Minibinder design against a ChlI/MoxR AAA lid domain-containing protein

The target was a ChlI/MoxR AAA lid domain-containing protein from Gammaproteobacteria.

Target sequence: MRGVHVAEPLLDYAQALIARTRERSDLKLGLSPRAGQGLLRAAQAWAYLAARPAALPEDLQAVLPAVVAHRLERRDPAGGGDGDEVAREVIRAVPVPT

Starting binder sequence: SEEEEALEAAAALFELIRSGKIPEEATAELASLIEKGDSKGFRKLLREEVEKNRKTNPKKVEIIIKALESGSKKLLNHFIYNMLRLAAEFLEEQ

In silico complex, binder last:
């Protein structure tokens, strides 16, 4: 994406978020390992909509619920919140790069 | 459906944003309200800014306002998802 910059640490952070969804045994299915490009594109779009020239870790955090809510499902539907809450749990669990 | 309603509302809002009908400071604040999880503040500000366009863009405004009034959490997620997709496609065309 030419209009919004993405630094290499943000690429690593996107992959860490994806890996976390795949590590959790309480989910039916984690995100594809290839979902990173889609998440980065979404973060760039969010930065653009927020009138910022670069995608930041908070942009990935902002988009994750909307991008993944319909894809992430708990194995036990009584076990907690919906896909939005799963996304927020993943955000809390993955260290933000400096 | 909620998906179709969300897509129409997202397309309408994205066009208003891209054509300069929504100020950058308002779009930045809308993004901030989503980041904070302040859905009440988001709906209020979005309604206020969109309504300023009613005379010049009545159909777009009606579509967006209708989606806000019906606004389930599921519809909001679809709306945000479609805004992101449209913005990403626009950026790729640049």
């Amino acid at each position: 994406m030419r209009g919004v910059h993405v630094a290499e640490p943000l690429l690593d952070y996107a992959q860490a978020l994806i890996a976390r969804t795949r590590e959790r045994s309480d989910l039916k299915l984690g995100l594809s390992p290839r979902a990173g490009q889609g998440l980065l594109r979404a973060a760039q779009a969010w930065a653009y909509l927020a009138a910022r020239p670069a995608a930041l870790p908070e942009d990935l955090q902002a988009v994750l619920p909307a991008v993944v809510a319909h894809r992430l499902e708990r194995r036990d539907p009584a076990g907690g919140g919906d896909g939005d809450e799963v996304a927020r749990e993943v955000i809390r669990a993955v260290p933000v790069p400096t | 459906s909620e998906e179709e309603e969300a897509l129409e509302a997202a397309a309408a809002l994205f066009e208003l944003i891209r054509s300069g009908k929504i100020p950058e400071e308002a779009t930045a604040e809308l993004a901030s309200l989503i980041e904070k999880g302040d859905s009440k503040g988001f709906r209020k500000l979005l309604r206020e800014e969109v309504e300023k366009n009613r005379k010049t863009n009545p159909k777009k405004v009606e579509i967006i306002i209708k989606a806000l009034e019906s606004g389930s959490k599921k519809l909001l997620n679809h709306f945000i998802y479609n805004m992101l997709r449209l913005a990403a496609e626009f950026l790729e065309e640049q």

All structures and effects on binding described here were predicted by computation, not measured in the laboratory.

Step 1. The binder mutations p.Lys73Asn + p.Leu84Asp + p.Glu92Gln were predicted to strongly destabilize the complex, and the variant could not be placed reliably. In the binder's fifth helix, Lys73 had formed salt bridges with target Asp82 and Asp84, and Glu92 with target Arg41. Binder Leu84 had rested against target Ala45, Trp46 and Val63. Burying a carboxylate there was probably costly, although the lost charge pairs may also have mattered.

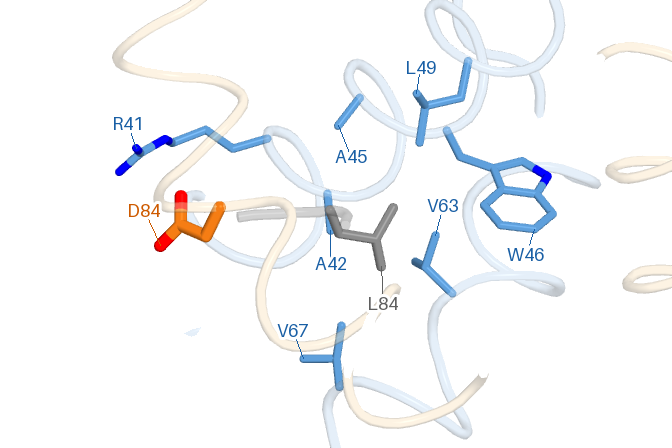
Binder p.Leu84Asp overlaid on the earlier pose, with the old side chain in gray, the new one in orange and target residues, including Ala45, Trp46 and Val63, in blue. Only one of the repeated predictions is pictured each time, with dashes for its possible hydrogen bonds; the text goes by what most predictions agree on, which may be fewer bonds.

Step 2. p.Leu7Lys was predicted to be neutral. Neither side chain at this first-helix position made lasting contact with the target, which may explain the tolerance. The starting design was retained.

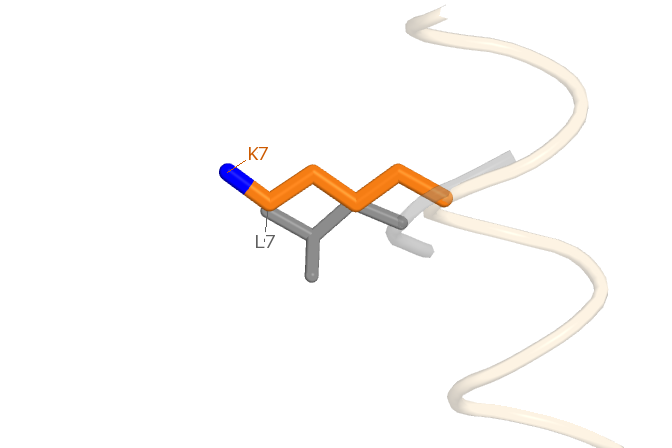
Binder p.Leu7Lys, with no target residue near enough to be drawn.

Step 3. p.Phe14Arg was expected to reduce affinity sharply and gave no dependable binding pose. Binder Phe14, in the first helix, had touched target Leu49. A charged group probably suited this nonpolar setting poorly, and it may also have disturbed the binder's own packing.

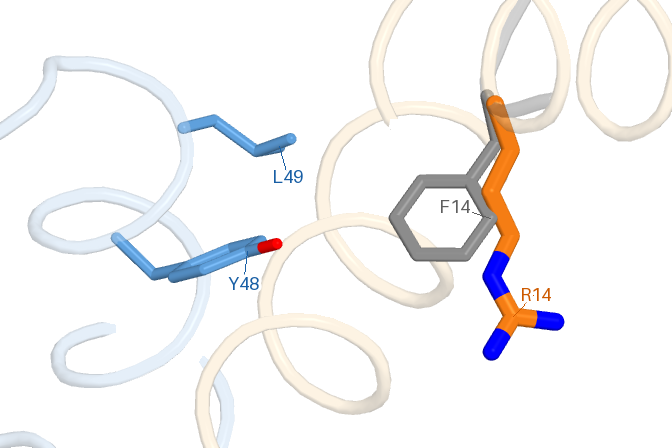
Binder p.Phe14Arg overlaid on the earlier pose, beside target Tyr48 and Leu49.

Step 4. p.Leu7Lys + p.Val61Ile + p.Glu89Asp was predicted to be beneficial, and the variant became the best design so far. Binder positions 7 and 61 stayed off the interface, while Asp89 in the fifth helix formed a salt bridge with target Arg41 that Glu89 had not. Binder Asn77 and Tyr81 gained packing against target Ala69 and Ala66, respectively. Around target Leu49, binder Phe14 and Met83 lost contact, and Thr27 exchanged a hydrogen bond for packing. The new charge pair was a plausible contributor, but its effect was not isolated.

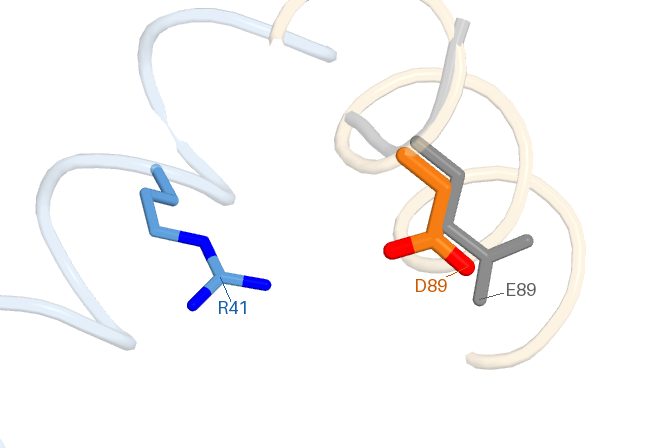
Binder p.Glu89Asp with target Arg41.

Step 5. p.Tyr81Ala was predicted to destabilize the complex and was discarded. Binder Tyr81, in the fifth helix, had lain against target Ala66 and His70 and hydrogen-bonded to Arg71, whereas alanine reached none of them. The salt bridge from binder Lys73 to target Asp84 also disappeared, as did packing between binder Asn77 and target Ala69. The large ring apparently helped seat this part of the helix.

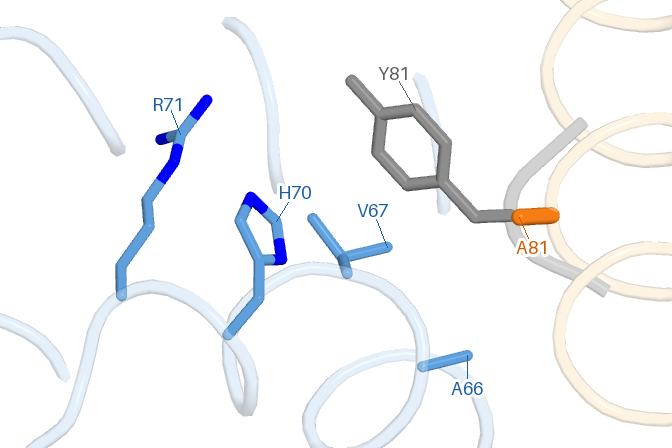
Binder p.Tyr81Ala with target Ala66, Val67, His70 and Arg71.

Step 6. p.Arg85Gln was expected to enhance affinity and was carried forward. Binder Arg85 had made no persistent target contact, but glutamine hydrogen-bonded to target Arg41. A neutral amide can accept a bond from arginine, and the mutation may also have relieved repulsion between positive charges. Elsewhere, binder Glu24 gained contact with target Ala51, and binder Ala87 lost contact with target Ala45.

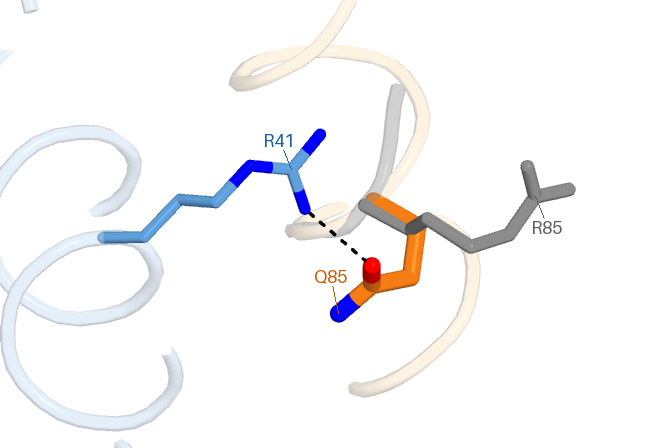
Binder p.Arg85Gln with target Arg41.

Step 7. p.Ile34Leu + p.Glu35Ala was predicted to be strongly deleterious and was dropped. In the binder's second helix, Leu34 touched target Trp46 as Ile34 had. Binder Glu35 had packed against and hydrogen-bonded to Trp46 and formed a salt bridge with target Arg52, while alanine only touched target Ala62. Binder Tyr81 and Leu84 also lost some packing. Removal of the glutamate's polar bonds seemed the likelier cause, though the mutations were not tested separately.

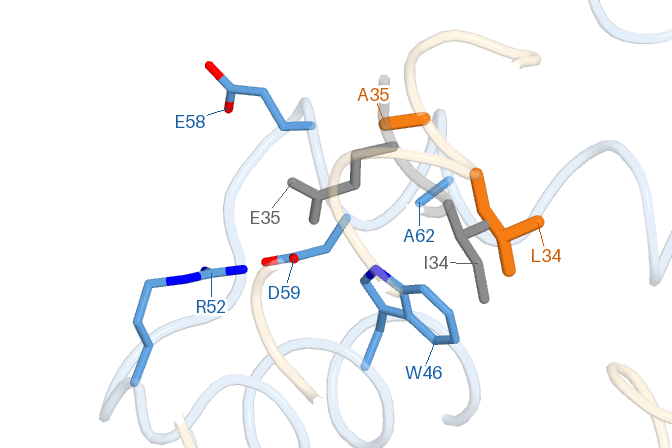
Binder p.Ile34Leu + p.Glu35Ala with target Trp46, Arg52, Glu58, Asp59 and Ala62.

Step 8. p.Ala31Tyr + p.Ile80Pro + p.Asp89Val was predicted to destabilize the complex severely, leaving no trustworthy pose, and was not kept. Binder Ala31 had fitted against target Trp46 and Ala50, where tyrosine probably lacked room. Binder Ile80 had touched target Ala66, and proline there could have distorted the fifth helix. Valine could not preserve the salt bridge from binder Asp89 to target Arg41. Any of these might have contributed.

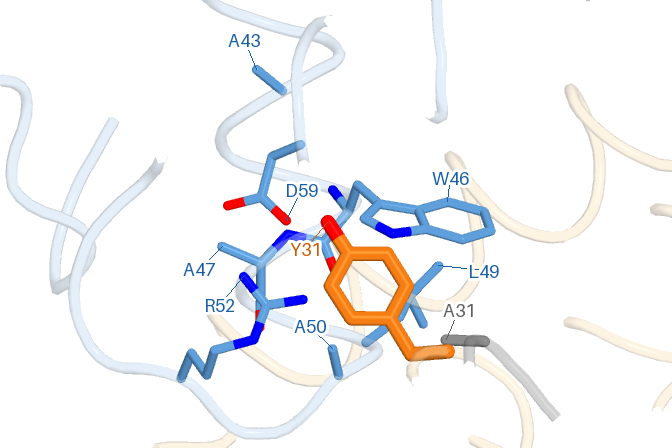
Binder p.Ala31Tyr overlaid on the earlier pose, among target residues including Trp46, Leu49 and Ala50.

Step 9. p.Glu35Met + p.Tyr81Leu was expected to reduce affinity and was set aside. Binder Met35 packed against target Trp46, Glu58 and Ala62, but lacked the hydrogen bond to Trp46 and the salt bridge to Arg52. Binder Leu81 kept contact with target Ala66 and exchanged His70 for Val67. Binder Phe14 and Met83 regained target Leu49 as other contacts shifted. Nonpolar packing apparently did not make up for what the glutamate, the tyrosine or both had supplied.

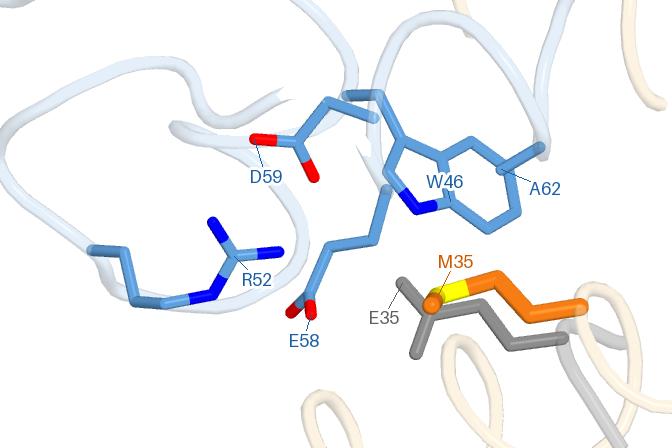
Binder p.Glu35Met with target Trp46, Arg52, Glu58, Asp59 and Ala62.

Step 10. p.Met83Leu was predicted to be deleterious, so methionine stayed. Binder Leu83, in the fifth helix, touched target Leu49, which Met83 had not steadily done in the best design so far, while binder Glu24 lost contact with target Ala51. These small changes did not clearly explain the result.

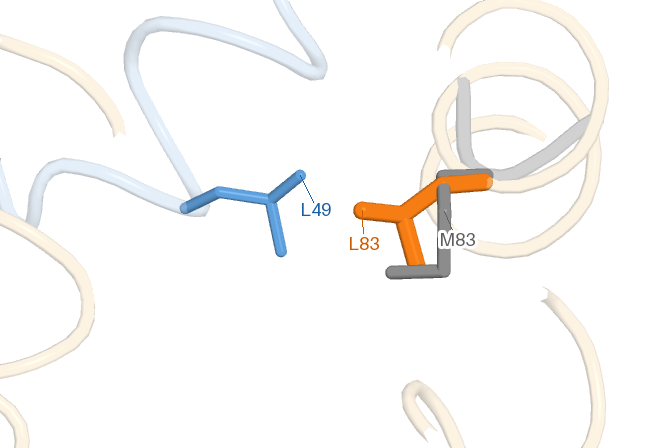
Binder p.Met83Leu with target Leu49.

Step 11. p.Asn77Leu + p.Ala87Val was predicted to stabilize the complex and gave the new best design so far. Binder Leu77 gave up asparagine's hydrogen bond to target Asp84, kept contact with Ala66 and Ala69, and added Pro65. Binder Val87 reached target Ala45 and Tyr48 as well as Leu49, which alanine had already touched. Binder His78 also gained a hydrogen bond to target Glu73. Both new side chains plausibly covered nonpolar surface more fully, but their shares could not be separated.

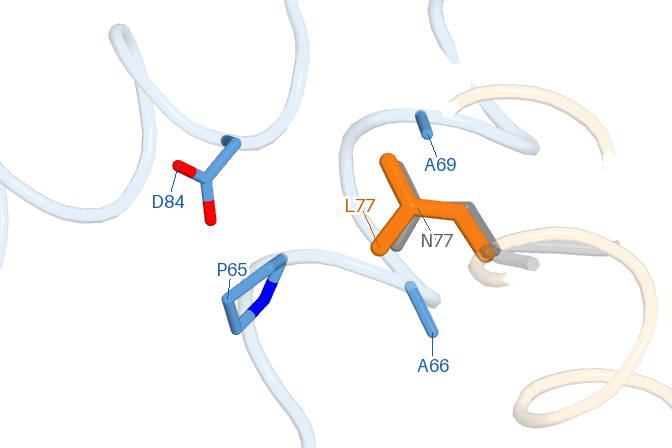
Binder p.Asn77Leu with target Pro65, Ala66, Ala69 and Asp84.

Step 12. p.Glu4Ala + p.Glu5Ile + p.His78Phe was expected to reduce affinity and was not adopted. Binder positions 4 and 5 had no lasting target contact before or after. Binder Phe78 leaned on target His70 but could not make histidine's hydrogen bond to target Glu73, and binder Tyr81 lost its hydrogen bond to His70. These polar losses offered a possible explanation.

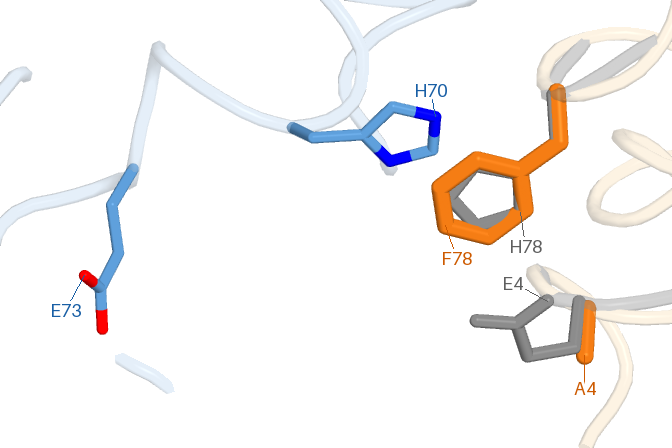
Binder p.Glu4Ala + p.His78Phe with target His70 and Glu73.

Step 13. p.Glu8Gln + p.His78Phe + p.Glu92Asp was predicted to be deleterious and was discarded. Binder position 8 remained off the interface, and Asp92 preserved the salt bridge to target Arg41. With binder Phe78 against target His70, the hydrogen bonds lost in step 12 disappeared again, and binder Ala31 lost contact with target Ala50. The repetition pointed toward p.His78Phe, although it was never tested alone.

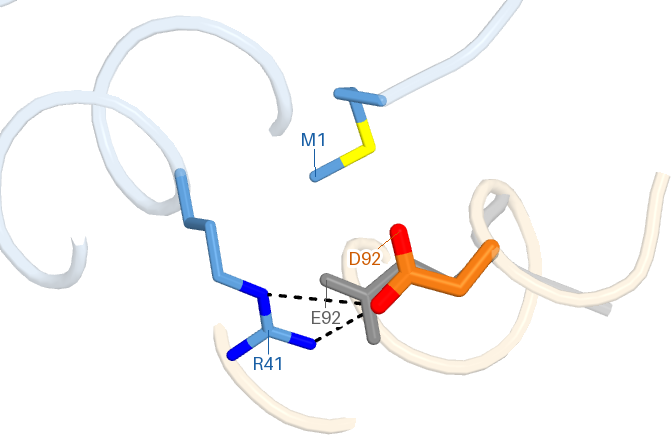
Binder p.Glu92Asp with target Met1 and Arg41.

Step 14. p.Leu84Arg was predicted to destabilize the complex greatly, with no reliable pose, and leucine was retained. Binder Leu84 had nestled among target Ala42, Ala45, Trp46 and Val63. Together with the aspartate variant in step 1, this suggested that the hydrophobic site tolerated neither sign of charge.

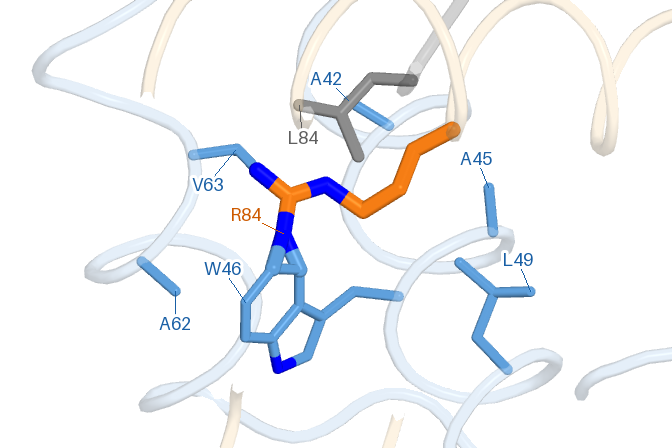
Binder p.Leu84Arg with target residues including Ala42, Ala45, Trp46 and Val63.

Step 15. p.Val87Leu was expected to reduce affinity substantially and was dropped. Binder Leu87 touched target Ala45, Tyr48 and Leu49, just as valine had. In the binder's second helix, however, Thr27 lost target Leu49, and Ala28 and Ala31 lost target Ala50. The longer side chain may have wedged that helix away from the target.

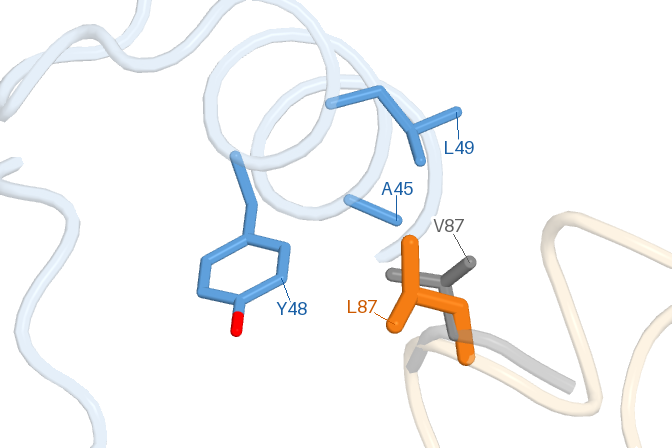
Binder p.Val87Leu with target Ala45, Tyr48 and Leu49.

Step 16. p.Glu8Gln + p.Asn82Leu was predicted to be deleterious and was not kept. Neither binder position contacted the target steadily, before or after. The hydrogen bond from binder His78 to target Glu73 was lost, but the contacts did not reveal why.

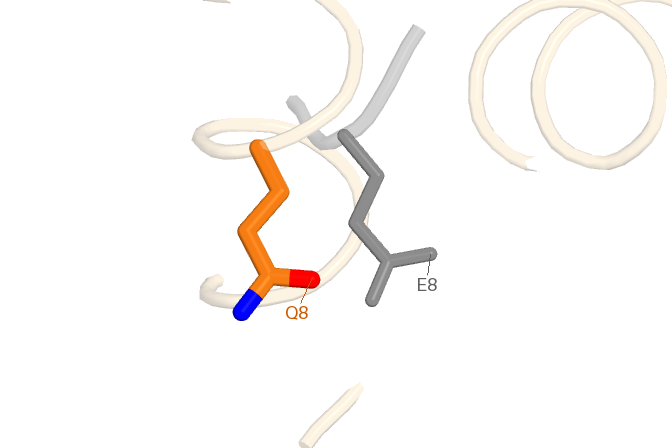
Binder p.Glu8Gln, with no target residue near enough to be drawn.

The best design overall came from step 11 and carried p.Leu7Lys + p.Val61Ile + p.Asn77Leu + p.Arg85Gln + p.Ala87Val + p.Glu89Asp. Its interface was modelled with confidence, and its predicted binding was far better than that of the starting design.

Final binder sequence: SEEEEAKEAAAALFELIRSGKIPEEATAELASLIEKGDSKGFRKLLREEVEKNRKTNPKKIEIIIKALESGSKKLLLHFIYNMLQLVADFLEEQ

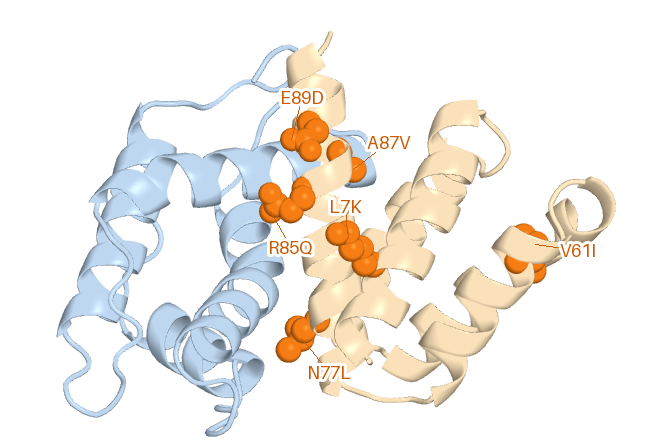
The final complex, with the target in pale blue, the binder in pale orange and side chains that differ from the start as orange spheres.

The predictions favored a closely fitted nonpolar center, supplied by the binder's second and fifth helices. Binder Leu84 sat against target Ala42, Ala45, Trp46 and Val63, with binder Ala31 and Ile34 also meeting Trp46. Binder position 87 did best with valine against target Ala45, Tyr48 and Leu49. Binder Leu77, Ile80 and the large ring of Tyr81 covered the target surface from Pro65 to His70.

Around this center, the favored designs had matched polar partners. Binder Glu35 bonded to target Trp46 and Arg52, binder His78 to target Glu73, and binder Lys73 to target Asp84. Target Arg41 was met by a neutral amide at binder position 85 and acidic side chains at 89 and 92.

The predictions argued against charge at binder position 84, arginine at 14, alanine at 81, and leucine at 83 or 87. With less certainty, because the mutations came in combinations, they also disfavored bulk at 31, proline at 80 and nonpolar replacements at 35 or 78.